# Side-chain swaps in a minibinder against PagL

A glutamate, the only acidic residue in the site considered here, sits on a loop beside largely hydrophobic strands of the lipid A 3-O-deacylase PagL from Pseudomonadota. The binder is a helical miniprotein of 70 residues.

Target sequence: MRWMLLPIVAVVALVHSEAKAEEPADTNGFLYELKGGILAHDVPNMWSSFSRERGIDLNLEAIFAPKVDVLGGSIRPALGGSFNVQGDTSKIYLDARYEYVFESEVYAAVGLGGAWHNGETSLVRNDRKALGSKLLFHIPVEIGYRFDPHHGLSVYFDHVSNAYTQDSNEGMDTLGIRYGYRF

Starting binder sequence: HYSEEEAEEIREEHNRKALALIAKFDSAWKQLVEMAENGDKDKEKRPSLERQFAIAAILFGAEVAYYLAQ

In silico complex, binder last:
Amino acid sequence: MRWMLLPIVAVVALVHSEAKAEEPADTNGFLYELKGGILAHDVPNMWSSFSRERGIDLNLEAIFAPKVDVLGGSIRPALGGSFNVQGDTSKIYLDARYEYVFESEVYAAVGLGGAWHNGETSLVRNDRKALGSKLLFHIPVEIGYRFDPHHGLSVYFDHVSNAYTQDSNEGMDTLGIRYGYRF
Amino acid sequence: HYSEEEAEEIREEHNRKALALIAKFDSAWKQLVEMAENGDKDKEKRPSLERQFAIAAILFGAEVAYYLAQ
């Protein structure tokens, strides 16, 4: 857990890009970017410490054009889902997603929002996570690279948990790669 | 399904590859920190280091995802 937070915070702190408001996306309608990816489901030894579930999630996400510019980056609404192909916990989520794009075309993003899932809220089997609540906090982190104005690749991580508001809070982490098409 | 011995070998190989990628990530990170502390604005070196940082992160994520998706 701690090692993931330090690099992200430090990268953001070392950015020297000028703080400029990005132009509104007034010609692209309401979609800013569509992302798709393949994520390892319920990975151990990260935010959530251990794993009970396995397999692959197919991730799809839309990031919408309305934005607020902050500290040289932009906050946009994001709606997406991760769908476990083995029938374990799937989720859909809605976030405020902050993205910063460096002059190198590297980008970093973090978010905060809520997720709804179809998994377990208590320990009913040792091979299913006890998430504590049907509605969870959703915290994504992403680092990527745009190799042209429309196409990018990234490593994506997200965490869901009820932030210890319930007796059960095993949490769940996913990690994988995403492709993004920016309009 | 893998045997216990096969699973351990896969885990060890994955850990070695992940550590190598973390080392590349750390190297690029340290150079970026040094540039920032010295006020260095080398426009050619900094973007290259940022790309190295991102590529190492992407490869690390792919490696972890591949191993854990087995």

All structures and binding effects described here are computed, and only experiments could confirm them. Each mutant is made from the running best, initially the starting binder, and compared with it.

## R46I

The first mutant replaces Arg46, in binder helix 2, with isoleucine. The starting binder has no reliable placement on the target, so the arginine's partners are unknown. Predicted binding is reduced. The mutant cannot be placed reliably either, leaving no contacts to explain the result, and Arg46 stays.

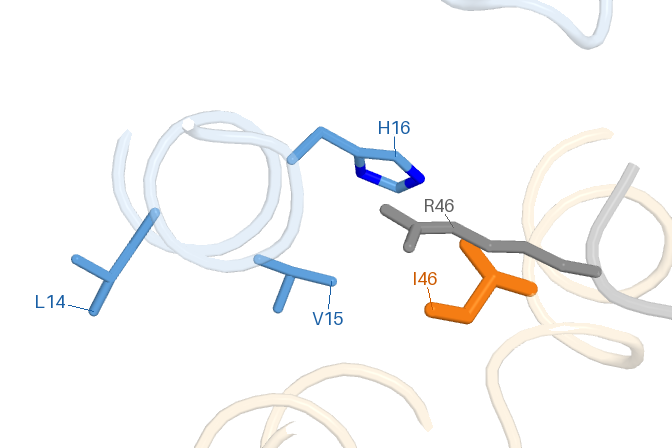
The R46I swap near target Leu14, Val15 and His16, with the old side chain in gray, the new one in orange and target residues in blue. In every panel, a dashed line is a polar contact in that particular model; the description keeps to bonds found in a majority of the models.

## R51Y and L68V

Binder Arg51 becomes tyrosine and Leu68 becomes valine, both in helix 2 and neither with assignable contacts. Together the swaps are expected to hurt. The placement remains uncertain and their effects cannot be separated, so both are dropped.

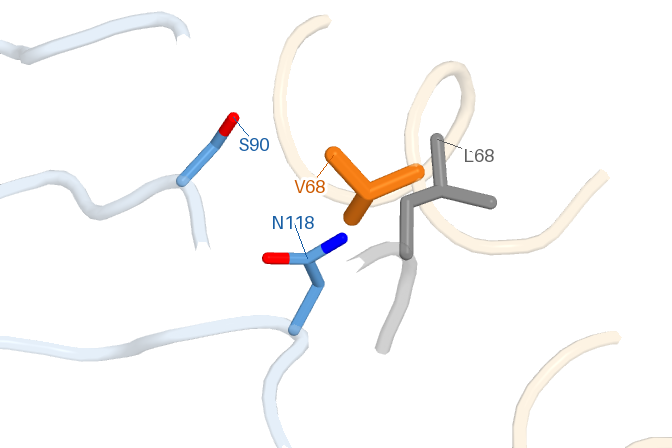
The L68V swap near target Ser90 and Asn118, with the old binder superimposed on the new pose.

## P47I

Isoleucine replaces Pro47 in binder helix 2, another residue whose partners are undefined. This swap is expected to enhance affinity greatly. The binder now takes a defined position, with Ile47 against target Ser104. Proline lacks the amide hydrogen needed for helical hydrogen bonding, so the gain may reflect a better-formed helix as well as the new contact. This mutant becomes the running best.

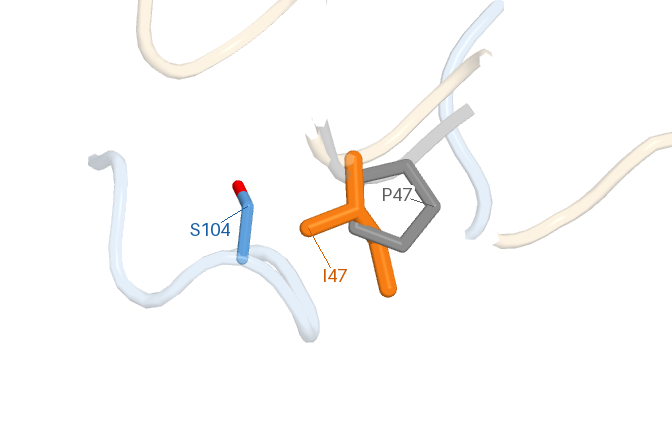
The P47I swap beside target Ser104.

## A36P

Ala36, in binder helix 1, has no consistent contact with the target and is changed to proline. Predicted binding is sharply reduced. Pro36 finds no partner either, but binder Trp29 loses its contact with target Val9, and binder Ile58 with target Gly144. Proline probably distorts the helix and disturbs the interface from a distance. Ala36 is retained.

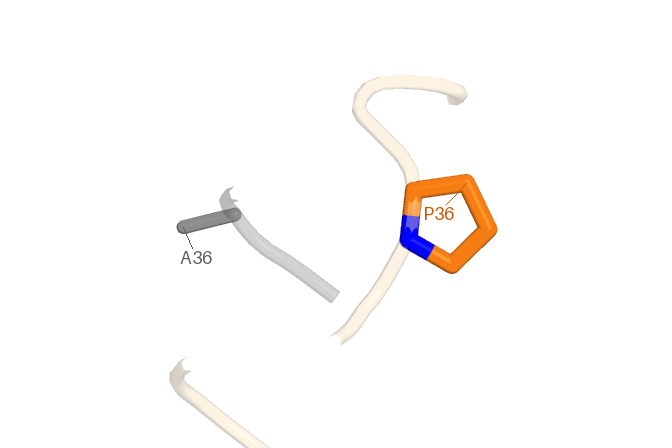
The A36P swap, with the old binder superimposed on the new pose and no target residue close enough to draw.

## A65V

Binder Ala65, in helix 2, only grazes target Ile38 and Ile56. With valine in its place, predicted binding is improved. Val65 rests against the target strand residues Ile38 and Leu39, and its extra methyl groups plausibly fill hydrophobic space that alanine leaves open. The swap is carried forward, although binder Trp29 no longer touches target Val9 or Ala13.

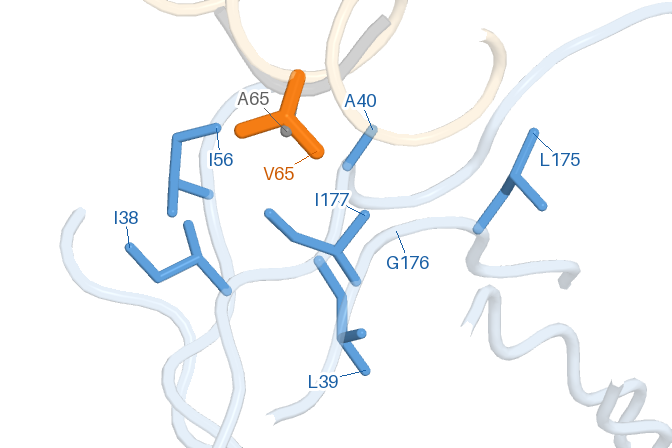
The A65V swap among target residues including Ile38, Leu39, Ile56 and Gly176.

## F25M and L68Q

This mutant changes binder Phe25 to methionine and Leu68 to glutamine. Phe25, in helix 1, has no regular target partner, while Leu68 lies against target Ala40. The pair is expected to help, and both swaps join the running best.

Met25 remains out of steady contact. Gln68 touches target Ala40, Gly55 and Ile56 and hydrogen bonds to the backbone of His41 and Gly55, while binder Ile58 loses contact with target Val155. An amide can both donate and accept hydrogen bonds, which suits exposed backbone. Gln68 is therefore the likelier source of the gain, though neither swap is tested alone.

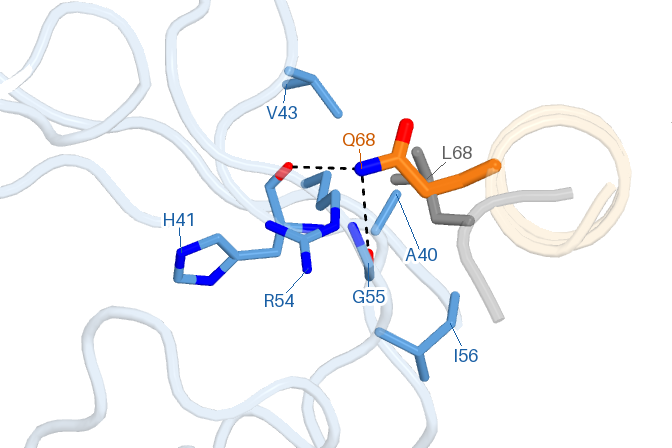
The L68Q swap among target residues including Ala40, His41, Gly55 and Ile56.

## I58Y

Tyrosine replaces binder Ile58, which lies over target Leu153 and Ser154 from the middle of helix 2. Predicted binding is essentially unchanged. Tyr58 keeps those partners and also reaches target Ile177, suggesting that the surface has room for a ring but offers little in return. Ile58 stays.

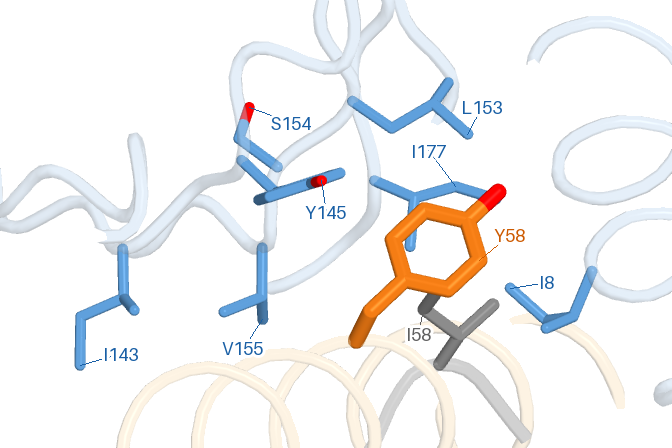
The I58Y swap near target residues including Leu153, Ser154 and Ile177.

## F53L and A69I

In binder helix 2, Phe53 becomes leucine and Ala69 becomes isoleucine. The former brushes target Ile143, and the latter sits against target Ile56. The combination is expected to leave affinity about where it was. Leu53 has no persistent contact, and Ile69 meets the same Ile56. Both changes may be minor, or they may offset each other, and neither is kept.

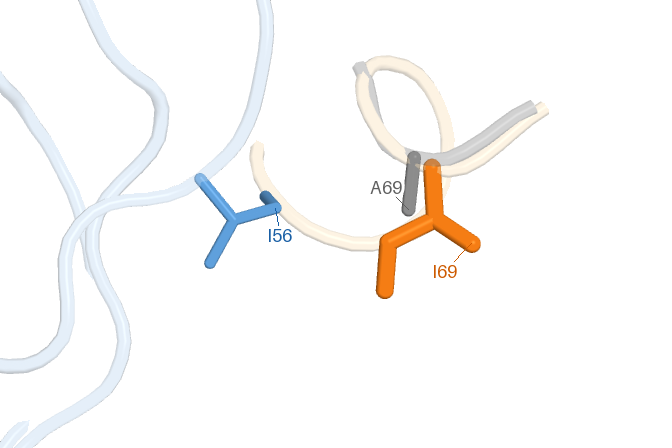
The A69I swap beside target Ile56, with the old binder superimposed on the new pose.

## Y2L and F60Y

Binder Tyr2, a loop residue without a steady target partner, becomes leucine, and Phe60, which touches target Leu175 from helix 2, becomes tyrosine. Little change in affinity is predicted. Leu2 gains no partner, and Tyr60 still meets Leu175, presumably through the conserved ring. Elsewhere, binder Lys43 gains packing against target Glu103, while binder Arg51 loses its packing against target Ser104. The running best stands.

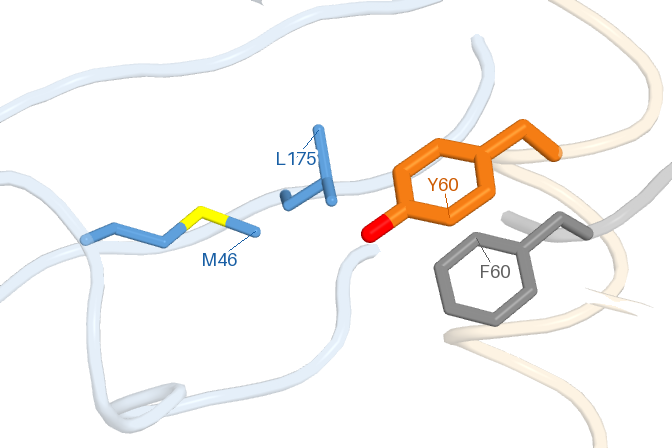
The F60Y swap near target Met46 and Leu175.

## E50Y and Q68T

Tyrosine replaces Glu50 and threonine replaces Gln68, both in binder helix 2. Glu50 touches target Phe102 and Ser104 and hydrogen bonds to the serine, while Gln68 bonds to the backbone of target His41 and Gly55. These swaps are expected to reduce affinity.

Both new residues keep the packing partners of the old ones but lose the hydrogen bonds. Binder Ile47 gains contact with target Glu103, and binder Arg51 stops packing against target Ser104. The missing hydrogen bonds are a plausible cause, with threonine probably too short to reach the backbone, but the cost cannot be assigned to either swap. Both are discarded.

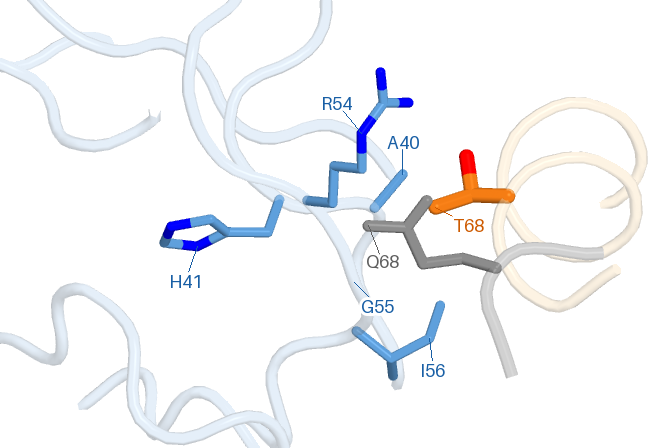
The Q68T swap among target Ala40, His41, Arg54, Gly55 and Ile56.

## A69S

Binder Ala69, which touches target Ile56, is changed to serine. The swap is expected neither to help nor to hurt. Ser69 keeps the contact, as isoleucine does, so this position near the end of the chain appears tolerant of both size and polarity. Alanine remains.

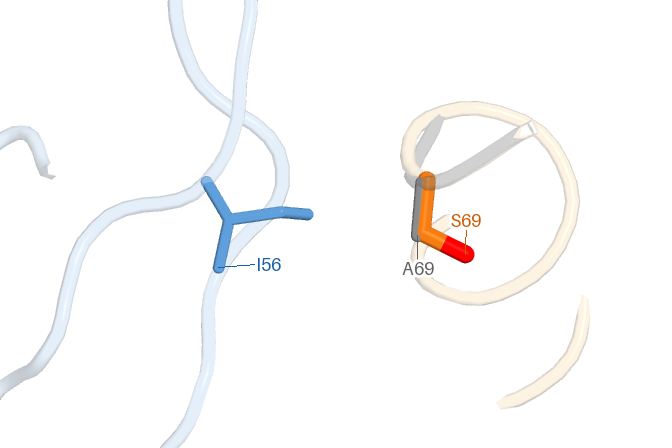
The A69S swap beside target Ile56.

## R46Y

In the running best, binder Arg46 forms a salt bridge with target Glu103. Replacing it with tyrosine leaves predicted binding about the same. Tyr46 makes no lasting target contact, so the bridge seems dispensable here, perhaps because binder Lys43 can also pair with Glu103. The earlier R46I result comes from a binder with no defined placement and cannot be attributed to this bridge. Arg46 is kept.

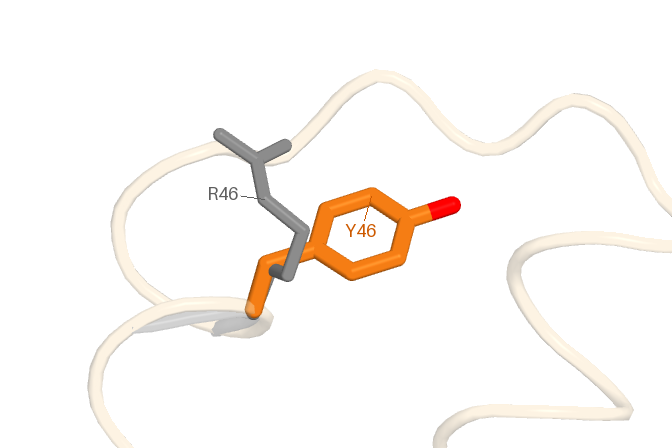
The R46Y swap, with the old binder superimposed on the new pose and no target residue near enough to show.

## E50N

Binder Glu50, which lies against target Phe102 and hydrogen bonds to Ser104, becomes asparagine. A large reduction in affinity is predicted. The binder shifts, and Asn50 bonds instead to target Ser90, Asn118 and the backbone of Asp88, while binder Arg51 loses its packing against target Ser104. The shorter side chain may be unable to hold the original loop contacts, and its new bonds apparently do not compensate. The swap is rejected.

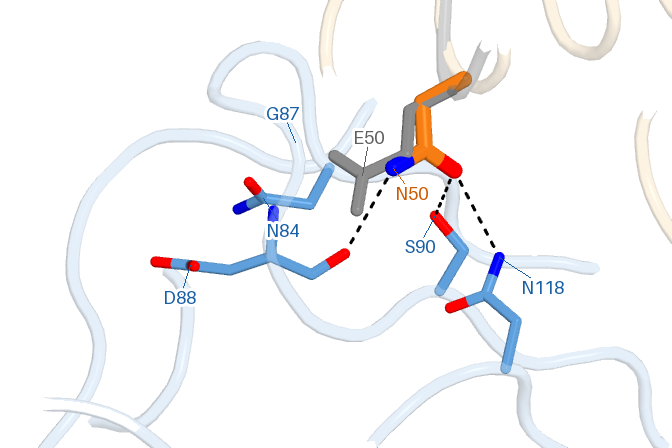
The E50N swap near target residues including Asp88, Ser90 and Asn118, with the old binder superimposed on the new pose.

## R51D

Aspartate replaces binder Arg51, which lies against target Ser104 and Tyr145 and hydrogen bonds to the Ser104 backbone. This is expected to hurt severely. The binder adopts a different pose, in which Asp51 has no stable partner. Aspartate lacks the reach and hydrogen bond donors of arginine, and its charge may be unwelcome near target Glu103. Arg51 stays.

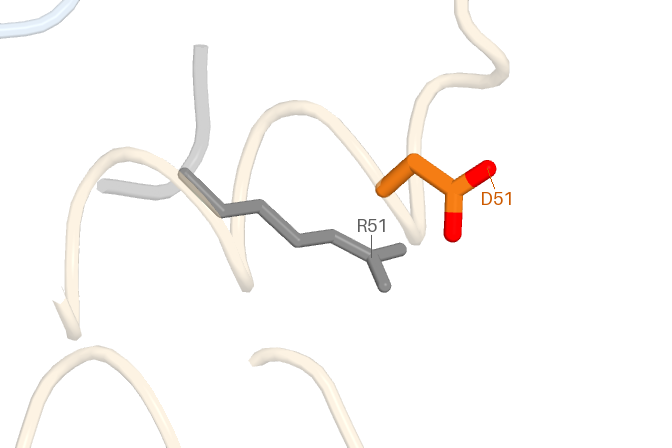
The R51D swap, with the old binder superimposed on the new pose and no target residue within drawing range.

## R51L

The same binder arginine, with its contacts to target Ser104 and Tyr145, is changed to leucine. Predicted binding is greatly reduced, and the binder can no longer be placed with confidence. Leucine is uncharged, so repulsion alone cannot explain the losses at this position. Arginine's long, positive, hydrogen-bonding side chain probably matters, which also fits the earlier mutant containing R51Y. The running best keeps Arg51.

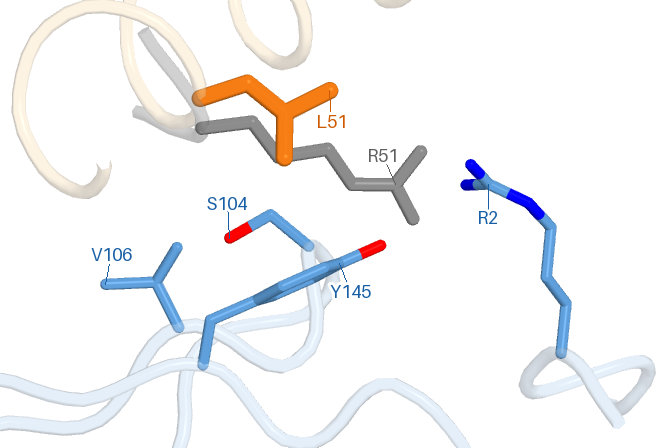
The R51L swap near target Arg2, Ser104, Val106 and Tyr145, with the mutant superimposed on the earlier design's pose.

## V65Y

Binder Val65, now resting on target Ile38, Leu39 and Gly176, becomes tyrosine. Predicted binding is effectively unchanged. Tyr65 meets target Ile38, Leu39 and Ile56, but binder Gln68 and Ala69 lose contact with Ile56, and binder Arg51 loses packing against target Ser104. The ring seems to take over its neighbors' contact with no net benefit, and valine is retained.

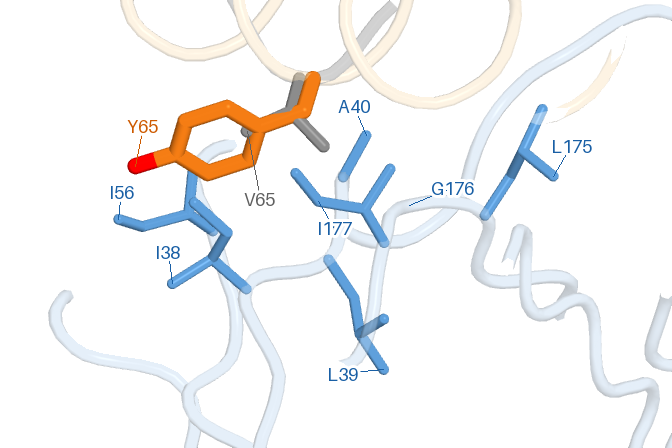
The V65Y swap among target residues including Ile38, Leu39, Ile56 and Gly176.

## E50H

Histidine replaces binder Glu50, the partner of target Phe102 and Ser104. Affinity is expected to stay much the same. His50 preserves both contacts and the hydrogen bond to Ser104, and it adds contacts with target Leu14 and Val106 and a hydrogen bond to Ser17. Across the variants at this position, the bond to Ser104 appears more important than negative charge. Glu50 is kept.

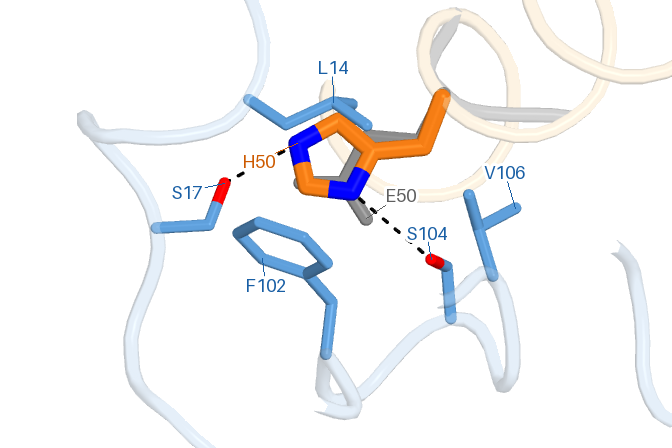
The E50H swap among target Leu14, Ser17, Phe102, Ser104 and Val106, with the old binder superimposed on the new pose.

## The overall best design

The best design carries P47I, A65V, F25M and L68Q. Its predicted binding is greatly improved over the start, and its interface is modelled with confidence.

Final binder sequence: HYSEEEAEEIREEHNRKALALIAKMDSAWKQLVEMAENGDKDKEKRISLERQFAIAAILFGAEVVYYQAQ

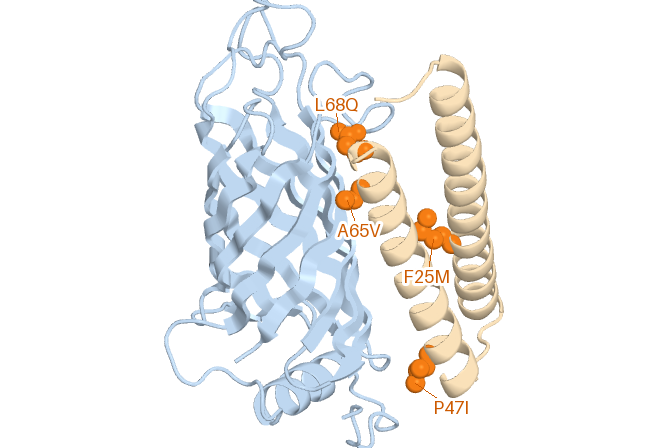
The final complex, with the target in pale blue, the binder in pale orange and the side chains that differ from the start as orange spheres.

## What PagL wants from a binder

The predictions favor a helix with polar anchors on either side of a hydrophobic stretch. At the target's Ser104 loop, they favor arginine at binder position 51 and a residue at 50 that hydrogen bonds to the serine, either glutamate or histidine, with isoleucine at 47. Binder Lys43 and Arg46 pair with target Glu103, although the Arg46 bridge appears optional. At the other end, glutamine at 68 is favored, probably because it reaches the backbone of target His41 and Gly55.

Between these anchors, binder Ala54, Ile58, Phe60, Ala62, Val64 and Val65 cover the target strands. Position 65 does better with more bulk than alanine, and valine is enough. Larger side chains at 58, 65 or 69 bring no further predicted gain. The predictions disfavor proline at helical positions 36 and 47, and swaps that give up the anchoring hydrogen bonds, even when packing is preserved or new bonds form elsewhere.